# Reading an antibody interface with an acyl carrier protein

The target, an acyl carrier protein from Actinomycetes: MTALVLQRLTELMVQCGDRDPAVDVALDDSIGDLSFEELGFDSLSLFNMCLQIENTYPVRLALDDVLAAETPNGLIDLVNENLSRSA

The starting antibody Fv: VH: EVQLVESGGGLVQPGGSLRLSCAASGFTVDDYWMHWVRQAPGKGLEWVASIKPGNGFTYYADSVKGRFTISADTSKNTAYLQMNSLRAEDTAVYYCAREKGLGFLGYALAYWGQGTLVTVSS VL: DIQMTQSPSSLSASVGDRVTITCRASQSIRTAAAWYQQKPGKAPKLLIYSSSNLQSGVPSRFSGSRSGTDFTLTISSLQPEDFATYYCQQEYSFRYTFGEGTKVEIK

Predicted starting complex, target first:
Amino acid sequence: MTALVLQRLTELMVQCGDRDPAVDVALDDSIGDLSFEELGFDSLSLFNMCLQIENTYPVRLALDDVLAAETPNGLIDLVNENLSRSA
Amino acid sequence: EVQLVESGGGLVQPGGSLRLSCAASGFTVDDYWMHWVRQAPGKGLEWVASIKPGNGFTYYADSVKGRFTISADTSKNTAYLQMNSLRAEDTAVYYCAREKGLGFLGYALAYWGQGTLVTVSS
Amino acid sequence: DIQMTQSPSSLSASVGDRVTITCRASQSIRTAAAWYQQKPGKAPKLLIYSSSNLQSGVPSRFSGSRSGTDFTLTISSLQPEDFATYYCQQEYSFRYTFGEGTKVEIK
Repeated sequence: MTALVLQRLTELMVQCGDRDPAVDVALDDSIGDLSFEELGFDSLSLFNMCLQIENTYPVRLALDDVLAAETPNGLIDLVNENLSRSA
Repeated sequence: EVQLVESGGGLVQPGGSLRLSCAASGFTVDDYWMHWVRQAPGKGLEWVASIKPGNGFTYYADSVKGRFTISADTSKNTAYLQMNSLRAEDTAVYYCAREKGLGFLGYALAYWGQGTLVTVSS
Repeated sequence: DIQMTQSPSSLSASVGDRVTITCRASQSIRTAAAWYQQKPGKAPKLLIYSSSNLQSGVPSRFSGSRSGTDFTLTISSLQPEDFATYYCQQEYSFRYTFGEGTKVEIK
């Protein structure tokens, strides 16, 4: 399984559907260090993203670690660290 | 209401085969990681194999890799452990277990069956 | 694989005692540790998940804590039904590993 990259995560974030519509930030390759809250995502939408990641990648995420990730780059780091353990 | 019932244990000679079944009720096996954990007489717990039927991912302990195959039949809501090339050290009670939650919402093994005994002896 | 080194292997205690069981992971597993109780002839029962979270239906005298790679199960006031074997387990890797167990016996 290839590593998770920001482009792929951005695709999942677009597909999520639970984003705050008042947030006017494009979900592109420049948003990796913005918080999920700044991007218009709440805990439920973040959890749905993580369930989708676990269905796609052979990874094991922990709830506390997901909450601590805060940003797309933080979540990418968490996922890829876990992928290296399952290899 | 979640229930797991193992079956298929018994006495078998070294080199033989058995298939264990884990019949599930109260949930759909597709949605959860299902696990086999074994316990040799007087010994501790040892994880054996895992499957998530919905995505087909499987994992095996090194001690059983190449000899055991975990699978599921979603139409019967049942997980299986095919055990080939059995050895004396495979003698144990085999438990089927399900995780607490969906993925990262709970990985700990909250639901267990009663276990089925496998004895490998000449 | 991640080793979970559990101690002690057994202990004797009286009803009302405070009991502490420890488990050390061979590498960082963050908070991904669980604790199980097992009575003879029975399947294990989940007590604690994610190091410190109490499973539904488990008495509040059970608690879990973490310091680095050291994990602790505490029974604040031992009851007669608590005489059993306890196991820690790492839930960080798909390749689960358990501690060797701690048998808690009546003094």

The site combines a helical face carrying the target's Phe47, Cys50, Leu51 and Glu54, a loop from Tyr57 to Ala62, and a helix beginning with Leu63, Asp64 and Asp65. Binder residues are marked VH or VL and numbered sequentially along each chain, and all others belong to the target. Every structure and binding outcome here is computed, not measured.

## Step 1: VH Gly103 to Ser, VH Phe104 to Tyr

VH Gly103 grazes Leu51 and Glu54. VH Phe104 packs against Phe47, Cys50, Leu51, Leu63 and their neighbours, and its backbone hydrogen-bonds to Glu54. Is predicted binding lower or higher after these changes?

Prediction: Lower, and no reliable pose emerges. A hydroxyl may be unwelcome in this nonpolar patch, or the CDR-H3 loop may need glycine's flexibility. The starting design remains the running best.

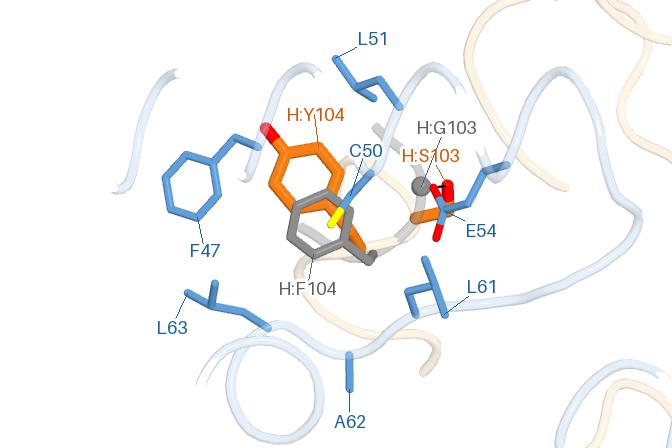
VH Phe104 to Tyr and VH Gly103 to Ser near Phe47, Leu51 and Glu54, with old side chains gray, new ones orange and target residues blue. The close-ups each come from a single predicted structure, whose polar contacts are dashed; the text follows the consensus of the predictions, so the two can differ.

## Step 2: VH Phe57 to Tyr, VL Tyr92 to Thr

VH Phe57 lies against Thr56, Tyr57 and Pro58, while VL Tyr92 packs and hydrogen-bonds with Arg85. Is this a worse binder in the model than the running best?

Prediction: Yes, it binds worse and is dropped. The pose is too uncertain to read, though threonine may be too short to replace a ring.

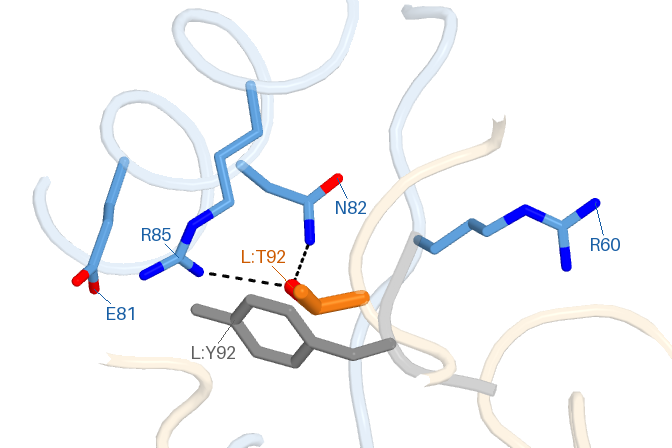
VL Tyr92 to Thr, with Arg60, Glu81 and Arg85.

## Step 3: VL Thr31 to Ser, VL Tyr92 to Phe

VL Thr31 just brushes Asp64, and VL Tyr92 has its hydrogen bond and packing with Arg85. Might this variant be expected to bind more poorly?

Prediction: No; binding should be similar, and the running best stands. VL Ser31 makes no lasting contact. VL Phe92 still packs against Arg85, suggesting that the hydroxyl adds little in this pose.

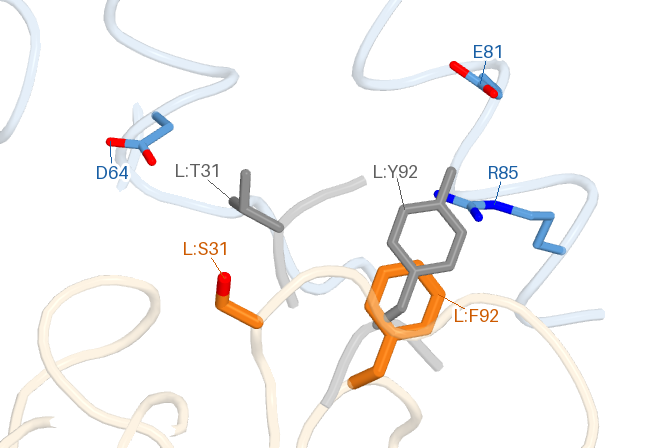
VL Tyr92 to Phe and VL Thr31 to Ser, with Asp64, Glu81 and Arg85.

## Step 4: VH Phe104 to Trp, VL Ser28 to Tyr

VH Phe104 occupies the nonpolar patch around Phe47, and VL Ser28 grazes Arg85. Does predicted binding fall or rise?

Prediction: Neither; it is essentially the same, so neither change is kept. VH Trp104 holds Phe47, Cys50, Leu63 and Val66 and gains Ala62, but loses Leu51, Leu61 and Glu54. The bigger ring seems merely to trade contacts. VL Tyr28 finds no steady partner.

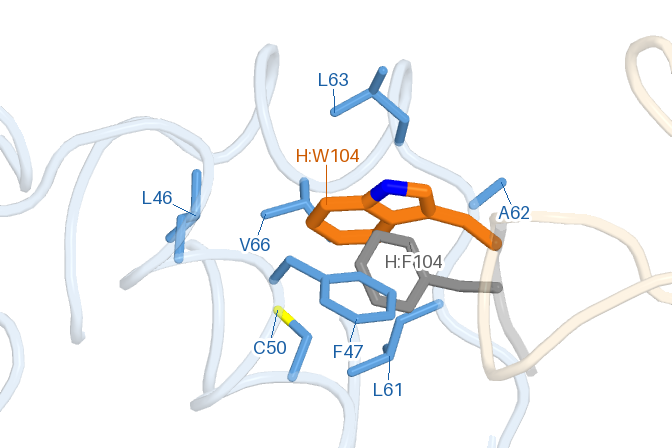
VH Phe104 to Trp, with Phe47, Cys50, Ala62, Leu63 and Val66.

## Step 5: VL Arg30 to Ser, VL Glu91 to Asn

VL Arg30 forms salt bridges with Asp65 and Glu81, while VL Glu91 only skims Arg60. Is this variant predicted to bind worse than the running best?

Prediction: No, it binds better and becomes the running best. VL Ser30 packs and hydrogen-bonds with Asp64, and VL Asn91 still skims Arg60. Exposed salt bridges compete with water, so the lost ones may be worth little. Either change could account for the gain.

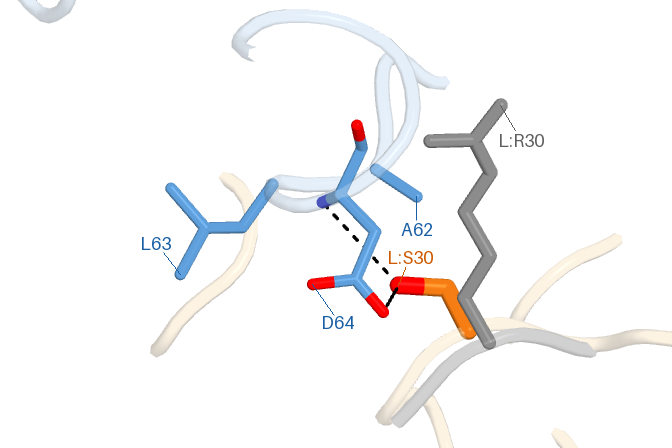
VL Arg30 to Ser near Ala62, Leu63 and Asp64, with the old binder laid onto the new pose.

## Step 6: VH Gly101 to Leu, VL Ala32 to Ser, VL Arg95 to Leu

None of the old residues touches the target consistently. Should we expect poorer binding from this variant?

Prediction: No; it should bind better, and all three changes carry forward. VH Leu101 packs against Leu51, and VH Leu105 gains Cys50 and Leu61, although VH Tyr107 loses its hydrogen bond to the Leu61 backbone. VL Ser32 grazes Ala62 and VL Leu95 stays clear. Covering more nonpolar surface is a plausible reason, but no change is tested alone.

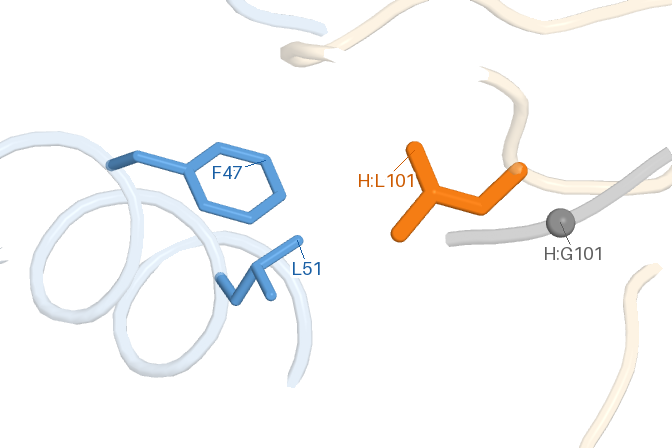
VH Gly101 to Leu, with Phe47 and Leu51.

## Step 7: VL Ser93 to Thr, VL Phe94 to His

VL Ser93 has no steady contact, and VL Phe94 rests on Val59 and Arg60. Is modelled binding lower or higher afterward?

Prediction: Higher, making this the running best. VL His94 keeps that packing and adds a hydrogen bond to the Val59 backbone, while VL Thr93 brushes Arg60. A ring with polar nitrogens probably suits a loop whose backbone is exposed.

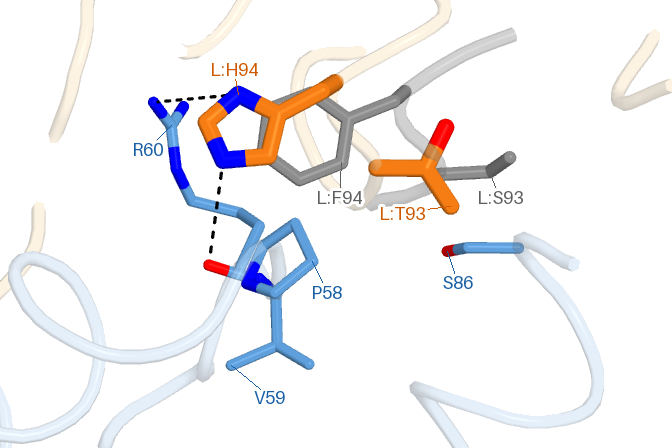
VL Phe94 to His and VL Ser93 to Thr, with Pro58, Val59 and Arg60.

## Step 8: VH Tyr59 to Leu, VH Glu99 to Asp, VL Tyr92 to Phe

VH Tyr59 packs on Pro58 and hydrogen-bonds to its backbone. VH Glu99 forms a salt bridge with Arg60. VL Tyr92 now lies against Ala62 and Asp65, hydrogen-bonding to the latter. Does the model make this a worse binder than the running best?

Prediction: Yes, far worse, with no trustworthy pose, and it is discarded. The shorter aspartate may not reach Arg60, and both tyrosine hydroxyls are gone. The one at VL 92, seemingly dispensable in step 3, may matter with its new partner.

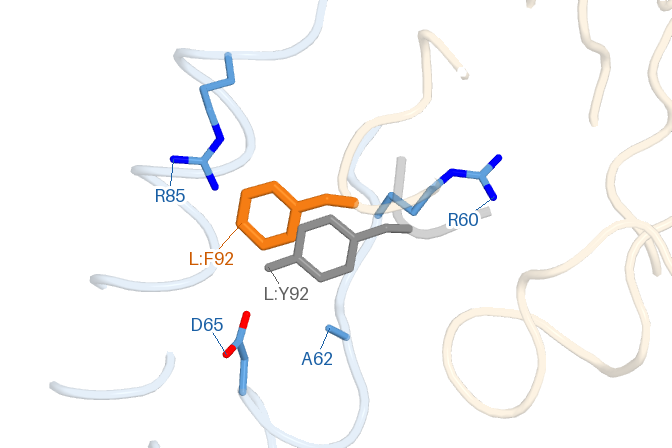
VL Tyr92 to Phe, with Arg60, Ala62 and Asp65.

## Step 9: VH Leu101 to Met, VL Ser30 to Tyr

VH Leu101 now contacts both Phe47 and Leu51, while VL Ser30 lightly touches Ala62 and Asp64. Might poorer binding be expected?

Prediction: Yes, much poorer, so the running best holds. VH Met101 keeps Phe47 but loses Leu51, and VL Tyr30 packs against Asp65 and Leu78. VL His94 loses Val59, and VH Leu105 loses Leu63. The bulky tyrosine may be nudging the binder off these contacts.

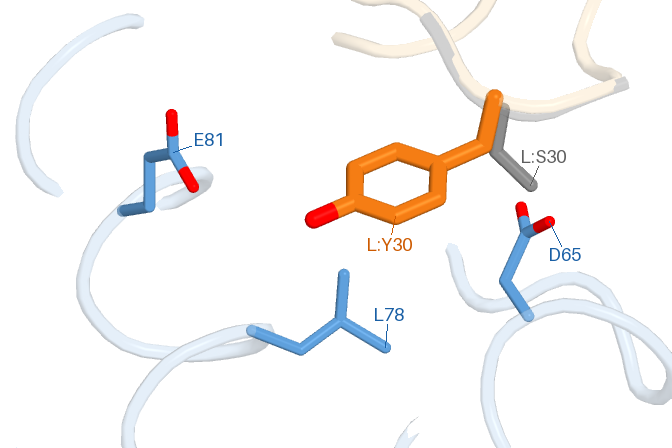
VL Ser30 to Tyr near Asp65, Leu78 and Glu81, with the old binder laid onto the new pose.

## Step 10: VH Phe57 to Tyr, VH Leu101 to Gly, VL Asn91 to Glu

VH Phe57 covers Thr56 to Pro58, VH Leu101 covers Phe47 and Leu51, and VL Asn91 skims Arg60. Does computed binding go down or up?

Prediction: Far down, and the variant is set aside. VH Tyr57 hydrogen-bonds to the Thr56 backbone but packs only on Pro58. VH Gly101 loses its grip and VL Glu91 gains nothing. VH Phe104 picks up Cys50 and Leu51, but VH Leu105 loses Cys50 and Leu63. Undoing parts of steps 5 and 6 may explain the drop.

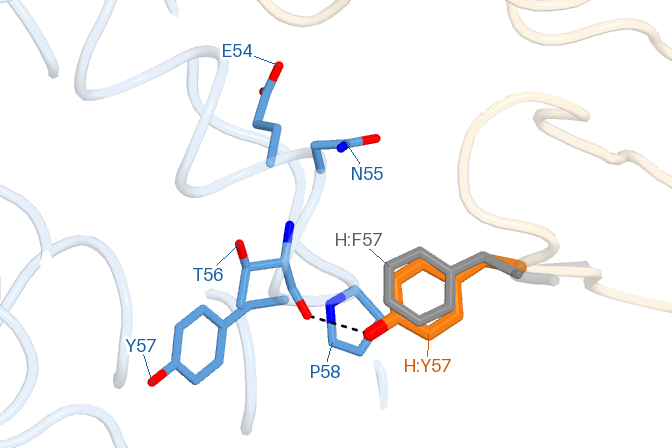
VH Phe57 to Tyr, with Thr56, Tyr57 and Pro58.

## Step 11: VH Trp33 to Tyr, VH Phe104 to Met, VH Gly106 to Ala

VH Trp33 grazes Arg60, VH Phe104 now sits against Leu44, Phe47 and Leu63, and VH Gly106 has no lasting contact. Is this a worse predicted binder than the running best?

Prediction: No, it binds better and takes over as the running best. Each new residue has the same contacts as the old. VH Asn55 gains packing with the target's Asn55, while VH Tyr59 loses its hydrogen bond. These contacts do not explain the gain, though flexible methionine may fit more easily and alanine may steady the loop.

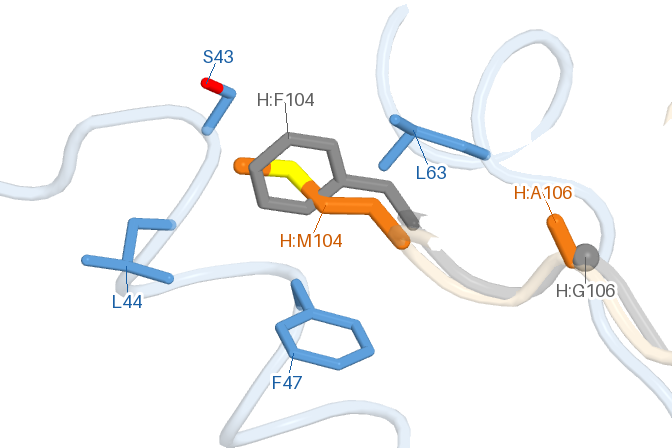
VH Phe104 to Met and VH Gly106 to Ala, with Leu44, Phe47 and Leu63.

## Step 12: VH Pro53 to Ser, VH Ala110 to Asp

Neither old residue holds a contact with the target. Would you expect this variant to bind more poorly?

Prediction: No; binding should be similar, and the running best stays. The new residues also make no steady contact. VH Lys52 loses its hydrogen bond to the target's Asn55, apparently at little cost.

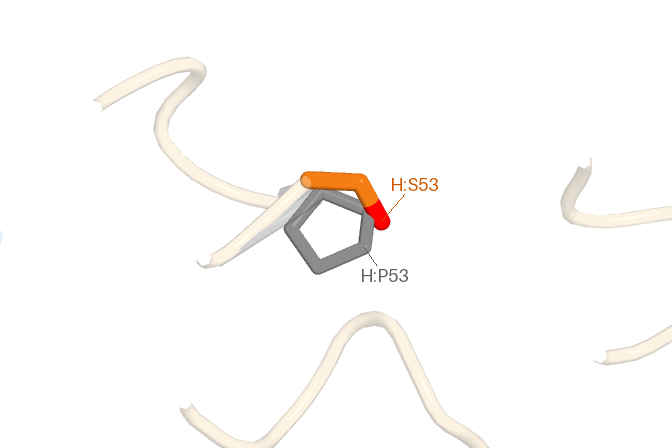
VH Pro53 to Ser, with no target residue close enough to be drawn.

## Step 13: VH Tyr107 to Arg, VL Ser30 to Asn

VH Tyr107 packs against Glu54 and Arg60 and hydrogen-bonds to Glu54. VL Ser30 here hydrogen-bonds to Asp64. Is predicted binding lower or higher?

Prediction: Much lower, and neither change survives. VH Arg107 hydrogen-bonds to the Leu61 backbone but loses Glu54 and puts positive charge beside Arg60. VL Asn30 bonds to Asp65 instead of Asp64. The pose shifts, and VH Leu101 loses Phe47 and Leu51. Charge repulsion is a likely contributor.

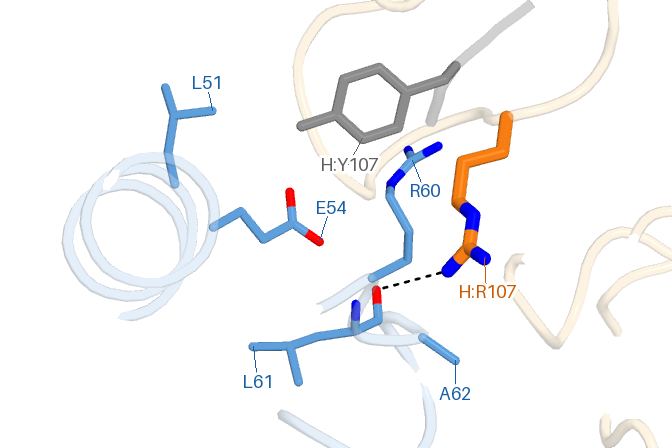
VH Tyr107 to Arg, with Glu54, Arg60 and Leu61.

## Step 14: VH Asp30 to Gly, VH Met34 to Ile, VH Thr58 to Ile

None of these positions steadily touches the target. Is the variant modelled as a worse binder than the running best?

Prediction: Yes, it binds worse and is dropped. The new residues make no lasting contact either, yet VH Tyr59 loses Pro58, VH Leu101 loses Phe47 and VH Met104 loses Leu63. Any effect is presumably indirect, through loop shape.

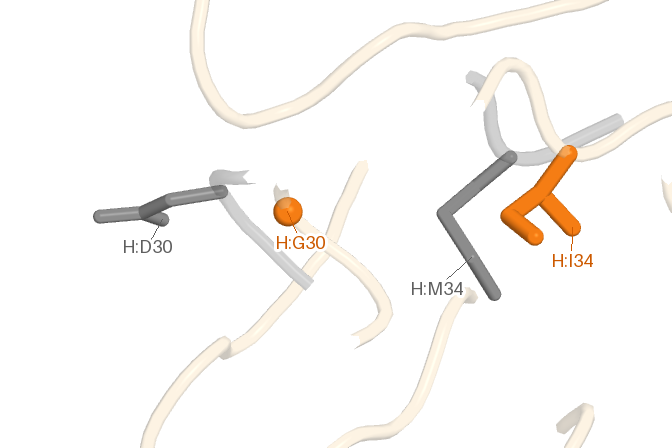
VH Asp30 to Gly and VH Met34 to Ile, with no target residue near enough to be drawn.

## Step 15: VH Met104 to Tyr, VH Leu105 to Met, VL Asn91 to Glu

VH Met104 contacts Leu44, Phe47 and Leu63. VH Leu105 packs against Phe47, Cys50, Leu61 and Leu63, and VL Asn91 skims Arg60. Might this variant be expected to bind more poorly?

Prediction: Yes, poorer binding is expected, so the running best remains. VH Met105 keeps leucine's contacts and adds Ala62, and VL Glu91 still only skims Arg60. VH Tyr104 merely grazes Phe47, and VH Leu101 loses its packing. As in step 1, tyrosine's hydroxyl may suit this patch poorly.

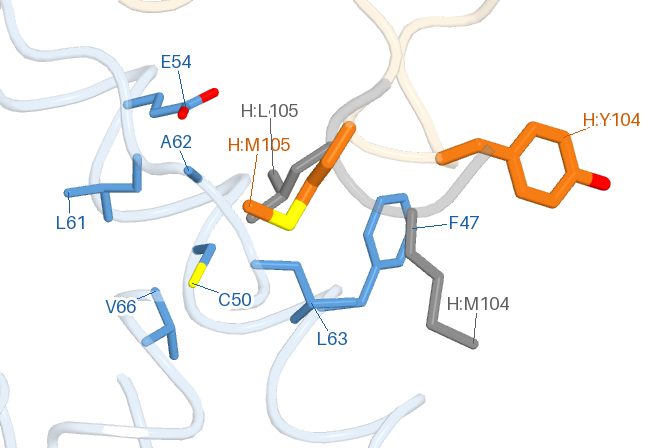
VH Leu105 to Met and VH Met104 to Tyr, with Phe47, Cys50, Leu61 and Leu63.

## Step 16: VH Tyr59 to Leu, VH Glu99 to Gln, VH Leu105 to Ile

VH Tyr59 rests on Pro58, VH Glu99 pairs with Arg60, and VH Leu105 sits among Phe47, Cys50, Leu61 and Leu63. Does predicted binding fall or rise?

Prediction: It falls steeply, no reliable pose is found, and the variant is discarded. Glutamine cannot form a salt bridge, and isoleucine's branching may fit badly. Step 8 also alters VH 59 and VH 99 together, so their effects cannot be separated.

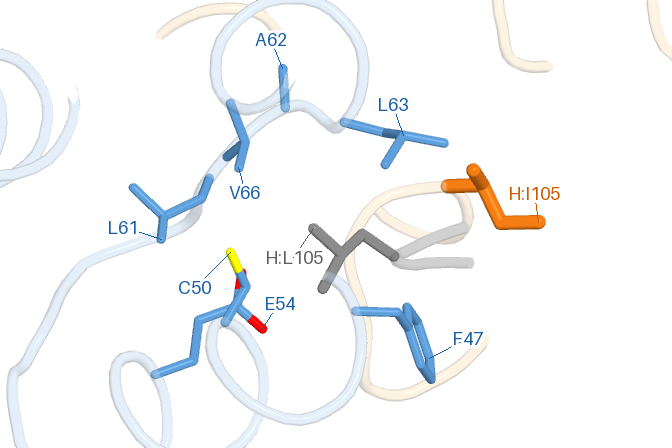
VH Leu105 to Ile, with Phe47, Cys50, Leu61 and Leu63.

## What this target wants

The overall best is the step 11 design, which combines the changes from steps 5, 6, 7 and 11. It has a confidently modelled interface and is predicted to bind far better than the start.

Its sequence: VH: EVQLVESGGGLVQPGGSLRLSCAASGFTVDDYYMHWVRQAPGKGLEWVASIKPGNGFTYYADSVKGRFTISADTSKNTAYLQMNSLRAEDTAVYYCAREKLLGMLAYALAYWGQGTLVTVSS VL: DIQMTQSPSSLSASVGDRVTITCRASQSISTSAAWYQQKPGKAPKLLIYSSSNLQSGVPSRFSGSRSGTDFTLTISSLQPEDFATYYCQQNYTHLYTFGEGTKVEIK

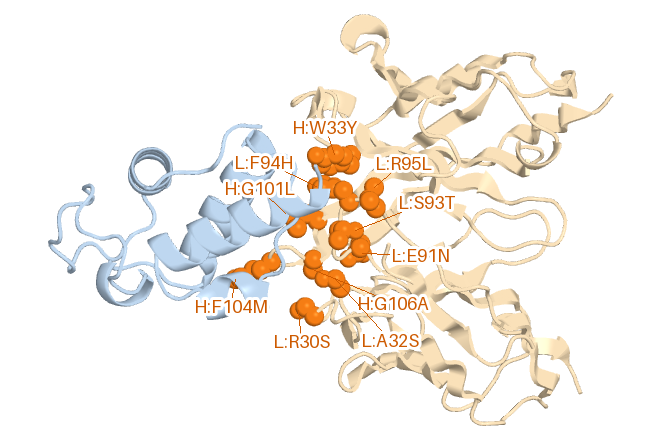
The final complex, with the target pale blue, the binder pale orange and side chains that differ from the start as orange spheres.

Because changes come in groups, lessons about single positions are inferences. The predictions favor nonpolar side chains over the target's Leu44, Phe47, Cys50, Leu51, Leu61 and Leu63, supplied by VH Leu101, Met104 and Leu105. Around Arg60 they favor the long acidic VH Glu99, the hydrogen-bonding VL Tyr96, and VH Tyr107, which also bonds to Glu54.

Along the target's loop they favor rings: VH Phe57 and Tyr59 on Pro58, and VL His94 at the Val59 backbone. At the acidic edge they favor a small polar VL Ser30 by Asp64 and VL Tyr92 by Asp65.

They disfavor designs with tyrosine at VH 104 or VH 57, positive charge at VH 107, a return to glutamate at VL 91, or larger residues in place of VL Ser30. The same goes for shortening or neutralizing VH Glu99 while removing the ring at VH 59.